The target was the head-tail adaptor from Camelimonas, or possibly one domain of it.

Target sequence: MNATGVNGGGSRRRRIIIEQAVDTPDGAGGFSRVWSPQAAVWASFRLIRAAPRDMADRPALAVVWSVRLRWRDDLDGTRRLRDGARIFTILGGGDPDGRKAWLDVRVEEETA

Starting binder sequence: ELEDEEFNFTIDGKKLIALIQKLSDGNFLVLLAEEKDEEFGDSEVIVAKELDEDDAKKVREIFKKLADKQQ

The two are predicted to dock like this:
Amino acid sequence: MNATGVNGGGSRRRRIIIEQAVDTPDGAGGFSRVWSPQAAVWASFRLIRAAPRDMADRPALAVVWSVRLRWRDDLDGTRRLRDGARIFTILGGGDPDGRKAWLDVRVEEETA
Amino acid sequence: ELEDEEFNFTIDGKKLIALIQKLSDGNFLVLLAEEKDEEFGDSEVIVAKELDEDDAKKVREIFKKLADKQQ
């Protein structure tokens, strides 16, 4: 059985969910967005940046991760990553060695 | 209290991954996916639902029984 979480030895791999935005008419000329789970994949996270963010009603941190996962061509602006309560907005990414084996995705973690 | 959990089992020759993940509102995302790449854990979601804790506990017990039978 694969366990979620960290065992000794420094492993940071976790199973995350790739979600697709689905925009549904709201009956008033606009849209409401829901997120539909599409895939569950292994991913490794590496912290790139944690910096203060000025928000009107409370202090917050802007946390950006590099996420490495198996190559795929379907991660664009209509998708996001989820790890339980943690949501990650895709900022960009690319194939780190040009071999279509892996994908490095830069994500910003949404704060509560 | 439920925690984030993953179960693995095989039904009719299909390798399935079942996940339970706690959401920020106290409900749980409960999903079932078919494994597509065993080496890298890639999968395609078959069904996903947000459930309250009581219902998620019932589904968790079913997942655990299925996983235990696959020993």

All structures and changes in binding described here were predicted by computation, not measured.

## Candidate 1

The binder's Ile17 went to Glu, Gln21 to Ser and Val45 to Phe. According to the model, this likely diminished binding greatly relative to the starting design, which served as the reference. No reliable complex emerged. Val45 had lain against target Pro37, Gln38 and Ala39, with a backbone hydrogen bond to Gln38. A ring might have crowded this strand pairing, though the other substitutions also altered contacting residues.

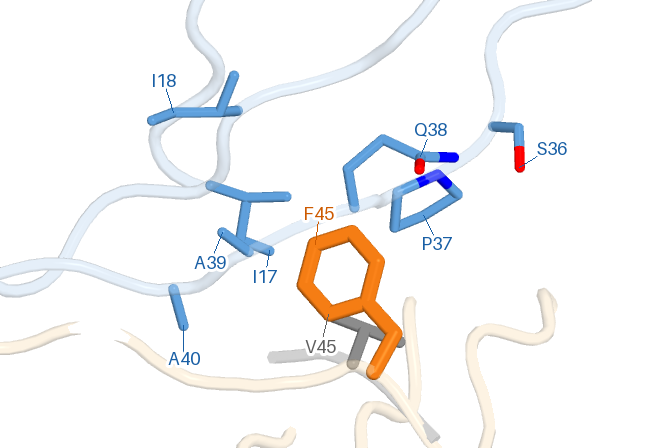
Val45 to Phe on the earlier pose near target Pro37 to Ala40, with the old side chain gray, the new one orange and target residues blue. The close-ups each come from a single predicted structure, whose polar contacts are dashed; some don't hold up in repeat predictions, and the text doesn't count them.

## Candidate 2

When the binder took on Phe7 to Met, Leu29 to Arg and Val45 to Leu, the predicted result was a large loss of binding. Its placement became uncertain. Leu29 and Val45 had both rested on target Pro37, a nonpolar ring that offers arginine no charged partner. Phe7 had made no lasting target contact.

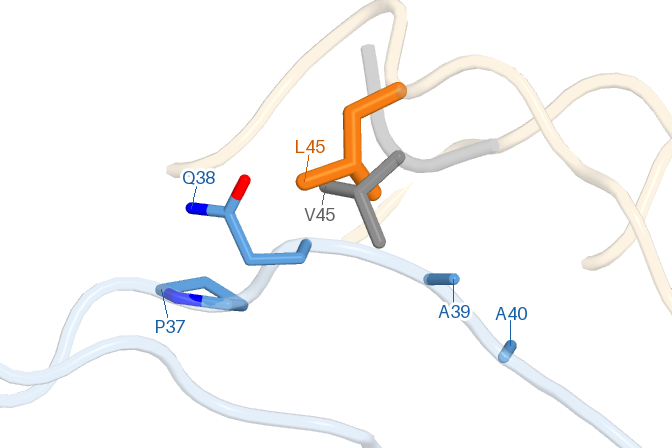
Val45 to Leu beside target Pro37, Gln38, Ala39 and Ala40.

## Candidate 3

Glu6 to Val, Leu23 to Phe and Val45 to Ile, placed in the reference, seemed strongly unfavorable to predicted binding. The model found no dependable arrangement. Valine could not reproduce the salt bridge from binder Glu6 to target Arg15, so the modest enlargement at position 45 was not necessarily responsible.

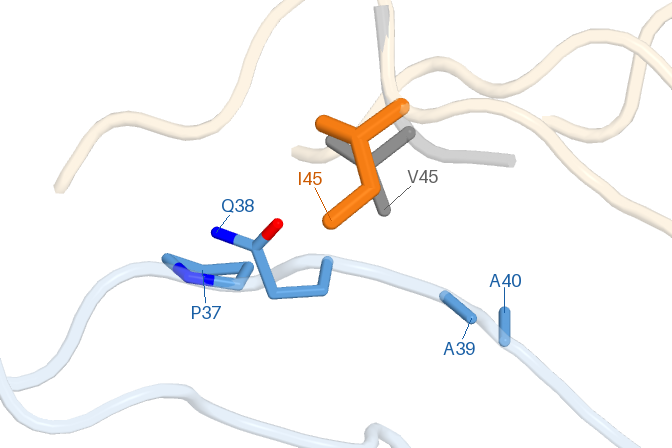
Val45 to Ile, overlaid on the earlier pose beside target Pro37 to Ala40.

## Candidate 4

From what the model said, Gln21 to Asp, Leu23 to Ile and Ala48 to Glu likely weakened binding severely. The docking was unresolved. Binder Gln21 had hydrogen-bonded to the backbone of target Gly84, and Ala48 had touched target Pro37. The new acids might have been poorly accommodated, one near target Asp83 and the other against a nonpolar ring.

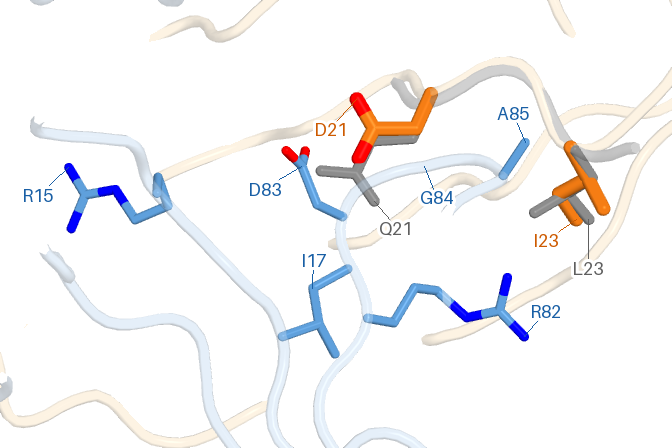
Gln21 to Asp and Leu23 to Ile on the earlier pose, with target Arg15, Ile17 and Arg82 to Ala85.

## Candidate 5

Giving the binder Phe7 to Leu, Gln21 to Met and Phe40 to Trp produced essentially no change in predicted binding. Met21 gave up the hydrogen bond but packed against target Ile17 and Gly84. Trp40 retained phenylalanine's contacts with target Arg70 and Trp102, reached Leu69 and formed a backbone hydrogen bond with Trp42. Binder Asp42 lost its salt bridge to target Arg72. Gains and losses may have cancelled, and the reference stayed.

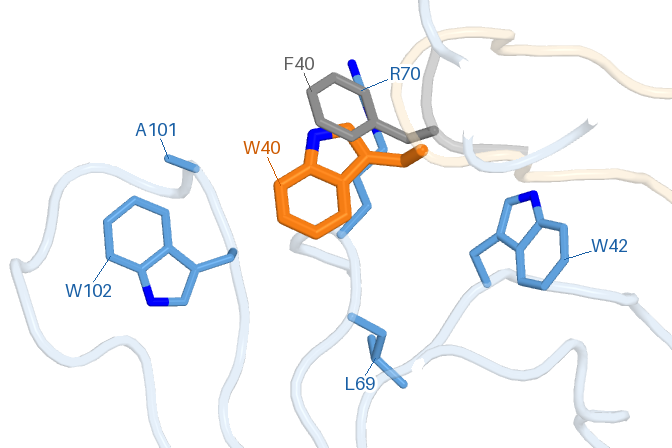
Phe40 to Trp among target Trp42, Leu69, Arg70, Ala101 and Trp102.

## Candidate 6

Leu19 to Phe, Gln21 to His and Leu31 to Lys appeared highly unfavorable to modelled binding. No trustworthy pose was found. Both binder leucines had packed against target Ile17, so a rigid ring and a charged side chain may have disturbed that hydrophobic patch.

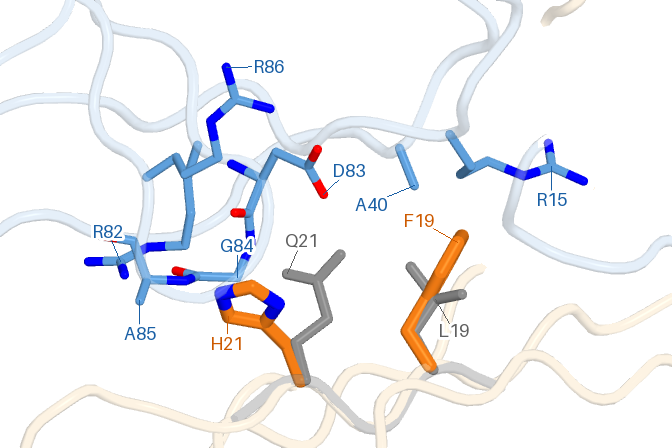
Gln21 to His and Leu19 to Phe on the earlier pose, near target Arg15, Ala40 and Arg82 to Arg86.

## Candidate 7

By the model's account, Ile17 to Val, Leu23 to Thr and Ser24 to Met likely had little effect on binding. Binder Val17 still leaned on target Arg15, Thr23 remained peripheral, and Met24 reached target Ala112. Binder Glu6 added packing against Arg15, while the salt bridge to target Arg72 disappeared. A smaller nonpolar residue thus seemed adequate at position 17, but nothing was carried forward.

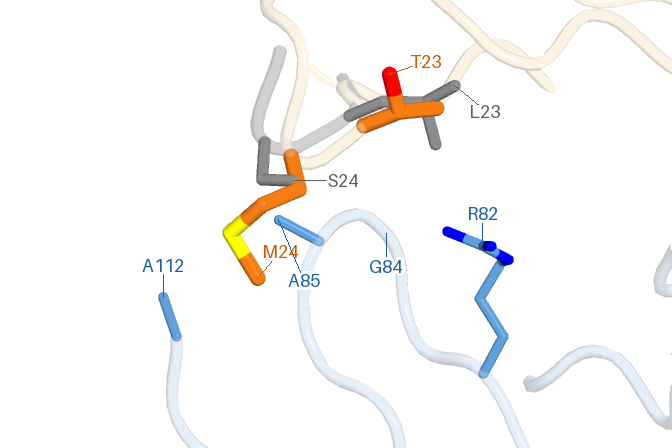
Leu23 to Thr and Ser24 to Met with target Arg82, Gly84, Ala85 and Ala112.

## Candidate 8

With Glu6 to Met, Lys22 to Asp and Asp42 to Glu, the computed result was a loss of binding. Binder Met6 settled against target Trp42 instead of pairing with Arg15, and binder Ile17 and Leu29 lost their packing. Asp22 preserved the backbone hydrogen bond to target Ala85, while Glu42 kept the salt bridge to target Arg72 and added contact with Val41 and Arg70. The missing charge pair with Arg15 was a plausible cause.

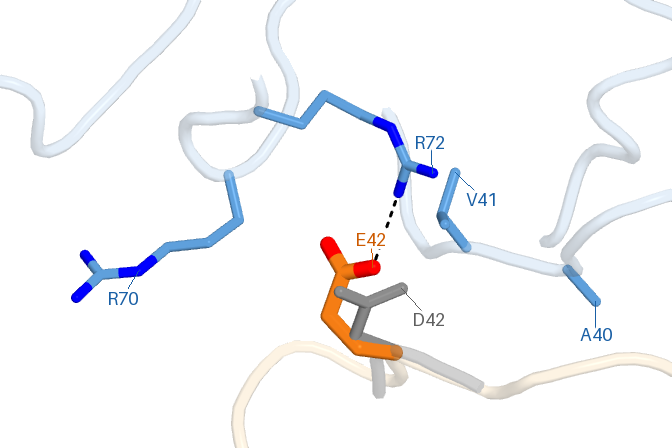
Asp42 to Glu beside target Ala40, Val41, Arg70 and Arg72.

## Candidate 9

Leu19 to Tyr, Gly41 to Ala and Val45 to His seemed very damaging to predicted binding. The binder could not be positioned reliably. Its Gly41 had made a backbone hydrogen bond to target Arg15, which alanine could in principle retain. The larger, more polar rings facing target Ile17 and Pro37 were possible culprits.

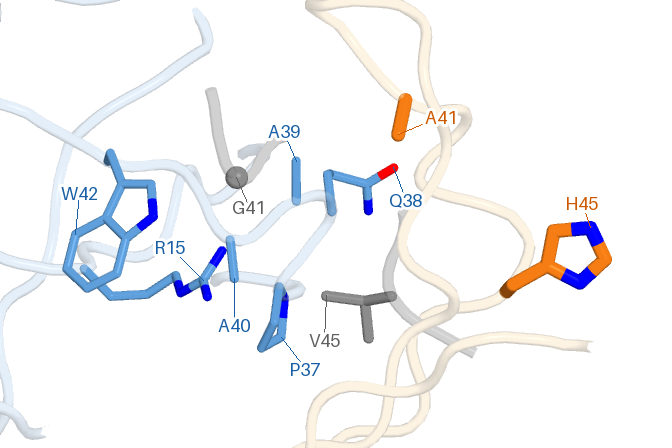
Val45 to His and Gly41 to Ala on the earlier pose, with target Arg15, Pro37 to Ala40 and Trp42.

## Candidate 10

The model indicated that Lys22 to Asp, Val45 to Thr and Ala67 to Ile likely reduced binding sharply. No convincing complex formed. Threonine resembles valine in shape but would bring a hydroxyl to the largely nonpolar surface around target Pro37 and Ala39. Binder Ala67 lay in the helix without steady target contact, so any effect there was presumably on folding.

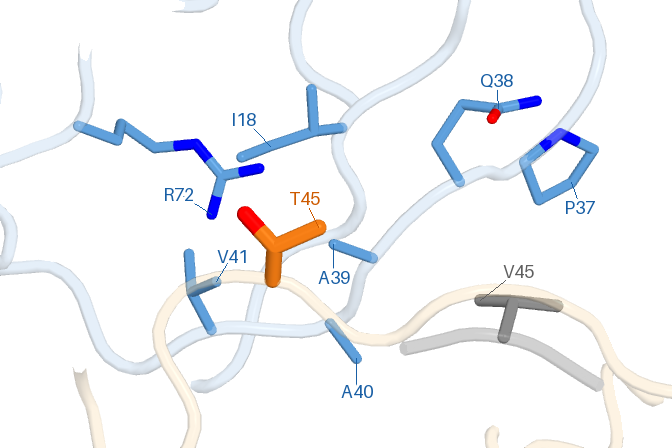
Val45 to Thr on the earlier pose, near target Ile18, Pro37 to Val41 and Arg72.

## Candidate 11

When the binder acquired Glu6 to Arg, Phe40 to Tyr and Glu44 to Asp, the predicted result was a large loss of binding. Tyr40 still packed against target Arg70 and Trp102, and Asp44 only grazed target Gln38, as glutamate had. The clear difference was Arg6, which lay on target Trp42 and no longer paired with Arg15. Replacing an attractive charge with a repulsive one probably contributed.

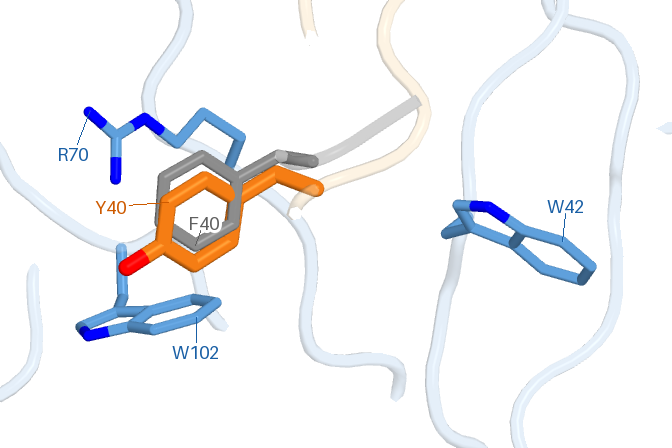
Phe40 to Tyr with target Trp42, Arg70 and Trp102.

## Candidate 12

Leu19 to Trp, Gly41 to His and Glu44 to Asp looked strongly unfavorable to computed binding. The binding geometry was left in doubt. Binder position 19, which had contacted target Ile17, had now received each large aromatic residue with the same result. That suggested limited room, although other substitutions always accompanied the ring.

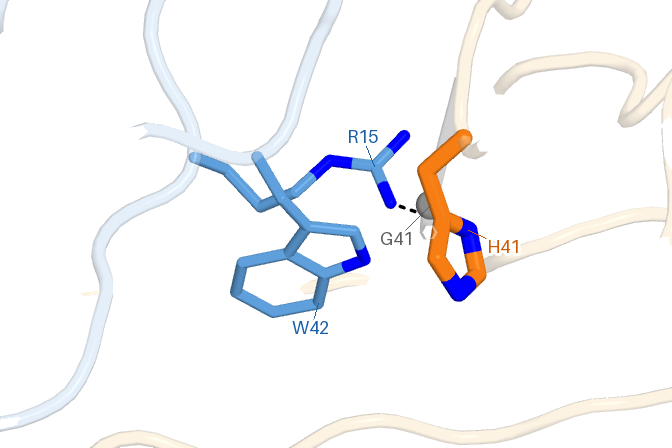
Gly41 to His beside target Arg15 and Trp42.

## Candidate 13

From what the model said, Leu23 to Phe, Leu29 to Phe and Ala67 to Leu likely diminished binding greatly. No credible pose remained. Binder Leu29 had packed on target Pro37, while Leu23 had only brushed target Arg82, Gly84 and Ala85. Added bulk may have strained either the interface or the binder's own fold.

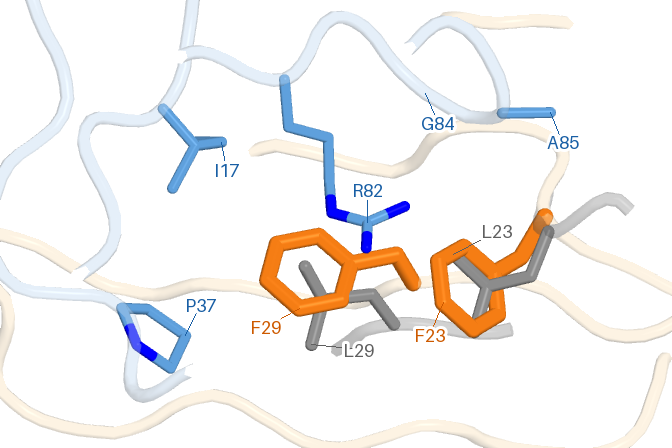
Leu29 to Phe and Leu23 to Phe with target Ile17, Pro37, Arg82, Gly84 and Ala85.

## Candidate 14

When the binder took on Leu31 to Tyr, Asp42 to Glu and Glu44 to Lys, the predicted result was an improvement in binding. All three were carried into a new reference.

Tyr31 spanned target Ile17 and Pro37, where leucine had packed only on Ile17. Binder Leu29 shifted from Pro37 to target Arg82 and Gly84, and Leu19 from target Ile17 to Arg15. Glu42 maintained the salt bridge to target Arg72, and Lys44 scarcely met target Gln38. The ring's broader coverage was a plausible explanation, but no substitution was tested alone.

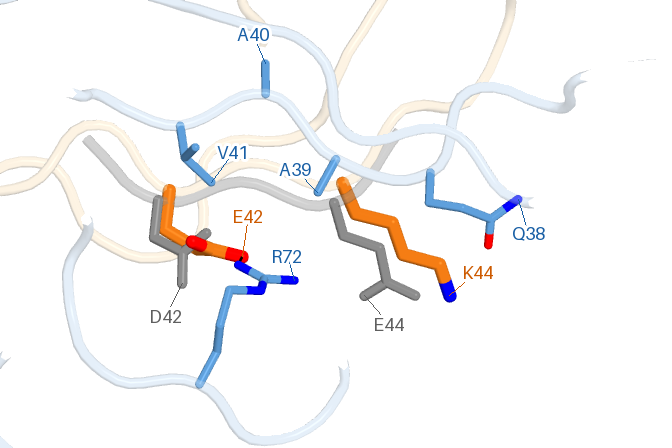
Asp42 to Glu and Glu44 to Lys near target Gln38 to Val41 and Arg72.

## Candidate 15

Lys22 to Met, Leu29 to Thr and Gly41 to Met, placed in the new reference, seemed inconsequential for predicted binding and were not kept. Met22 restored the backbone hydrogen bond to target Ala85, which had lapsed in this reference, while Thr29 lost leucine's contacts. Met41 traded the hydrogen bond to target Arg15 for packing against Trp42 and Arg70. Glycine was therefore not indispensable here.

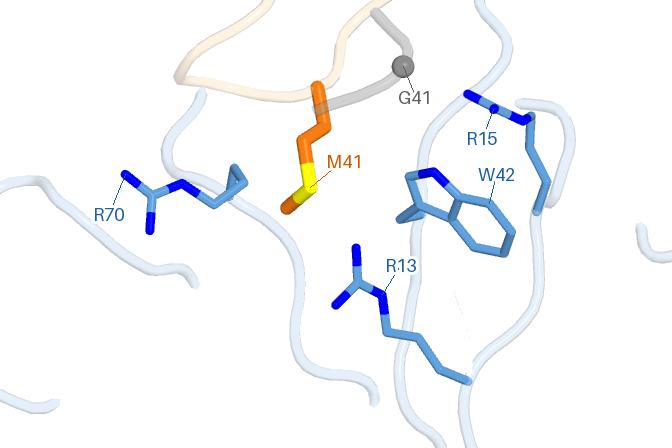
Gly41 to Met among target Arg13, Arg15, Trp42 and Arg70.

## Candidate 16

According to the model, Tyr31 to Lys, Glu39 to Pro and Phe40 to Arg likely cut binding drastically. The complex was poorly defined. Lysine removed the ring covering target Ile17 and Pro37, and arginine put a positive charge where phenylalanine had rested on target Arg70. Proline might also have distorted the binder's loop.

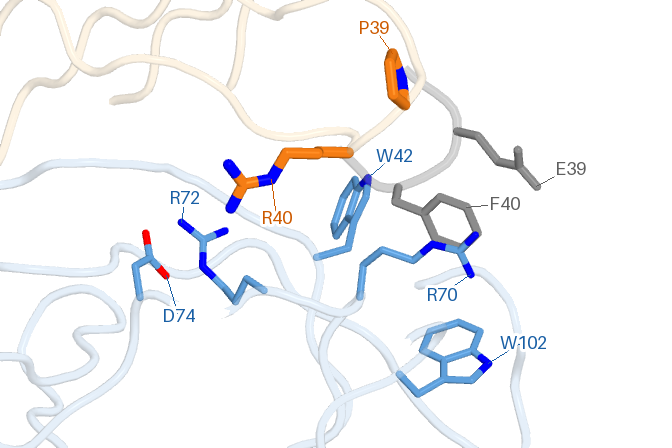
Phe40 to Arg and Glu39 to Pro on the earlier pose, with target Trp42, Arg70, Arg72, Asp74 and Trp102.

## Candidate 17

Giving the binder Leu19 to Gln, Lys22 to Pro and Leu29 to Glu brought a large predicted loss of binding. The model could not settle on a placement. Polar groups replaced the leucines that had packed against target Arg15, Arg82 and Gly84. Proline, which lacks a backbone amide hydrogen, may also have disrupted the binder's second strand.

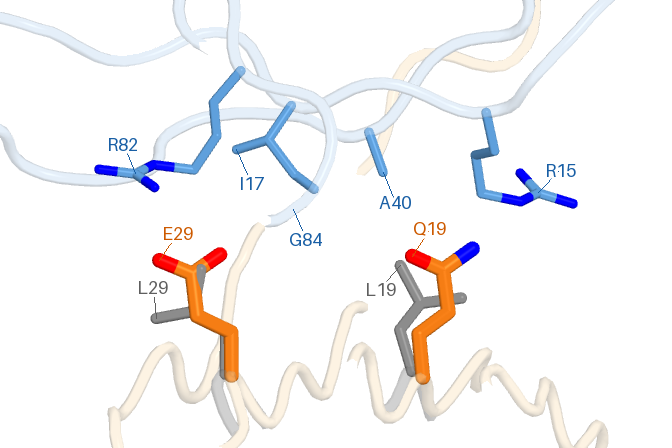
Leu19 to Gln and Leu29 to Glu on the earlier pose, near target Arg15, Ile17, Ala40, Arg82 and Gly84.

## Candidate 18

Glu1 to Ser, Lys22 to Arg and Ser43 to Ala seemed favorable to predicted binding, and all three entered the reference. Ser1 made no lasting target contact, Arg22 only skimmed target Gly84 and Ala85, and Ala43 kept serine's backbone hydrogen bond with target Ala40. These essentially unchanged contacts did not explain the gain.

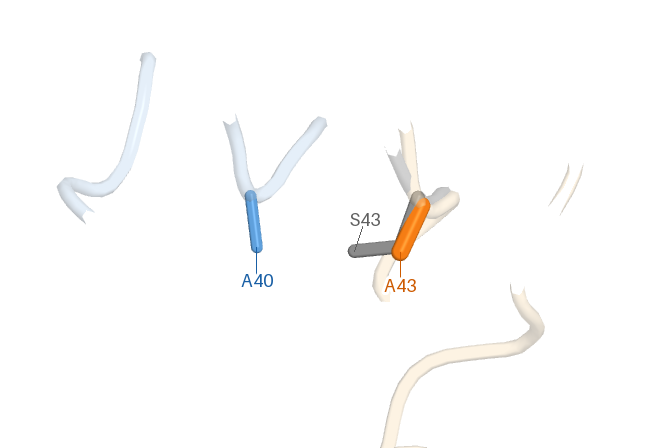
Ser43 to Ala beside target Ala40.

## Candidate 19

By the model's account, Glu6 to Asn, Gln21 to Val and Leu23 to Tyr likely weakened binding severely. Asn6 lost both the packing and the salt bridge with target Arg15, Val21 lost the hydrogen bond to target Gly84, and binder Leu29 left target Arg82. New packing of Tyr23 against target Gly84 and Ala85 apparently did not compensate.

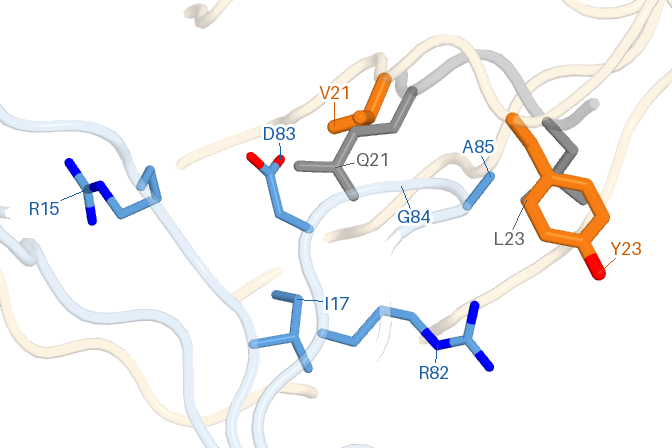
Gln21 to Val and Leu23 to Tyr with target Arg15, Ile17 and Arg82 to Ala85.

## What the predictions favored

The best design was candidate 18, predicted to bind far better than the start through a confidently modelled interface. It carried Glu1 to Ser, Lys22 to Arg, Leu31 to Tyr, Asp42 to Glu, Ser43 to Ala and Glu44 to Lys.

Final binder sequence: SLEDEEFNFTIDGKKLIALIQRLSDGNFLVYLAEEKDEEFGEAKVIVAKELDEDDAKKVREIFKKLADKQQ

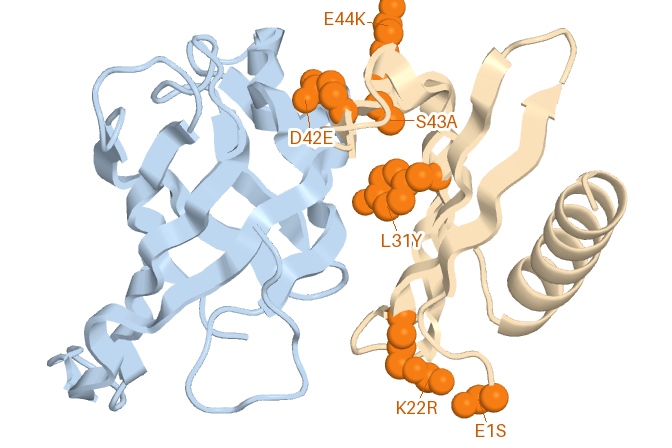
The final complex, with the target pale blue, the binder pale orange and side chains differing from the start as orange spheres.

Because substitutions came in groups, each preference was an inference. The predictions favored a binder strand paired through Ala43 and Val45 with the backbone of target Ala40 and Gln38. Around target Pro37 and Ile17, they favored Val45, a small Ala48 and the ring of Tyr31. Every candidate that replaced Val45 fared far worse.

The target's arginines suited both acids and nonpolar packing. Binder Glu6 paired with target Arg15, and every candidate lacking it lost predicted binding. Binder Glu42 paired with target Arg72. Aliphatic side chains at binder positions 17 and 19 lay against Arg15, Leu29 against Arg82, and an aromatic residue at 40 against Arg70. Binder Gln21 hydrogen-bonded to target Gly84 and Gly41 to Arg15, though methionine was tolerated at either position.

The predictions argued against removing the acid at binder position 6, replacing Val45, placing large rings at 19, 23 or 29, and introducing charges at 17, 29, 31, 40 or 48, where the favored side chains supplied nonpolar packing.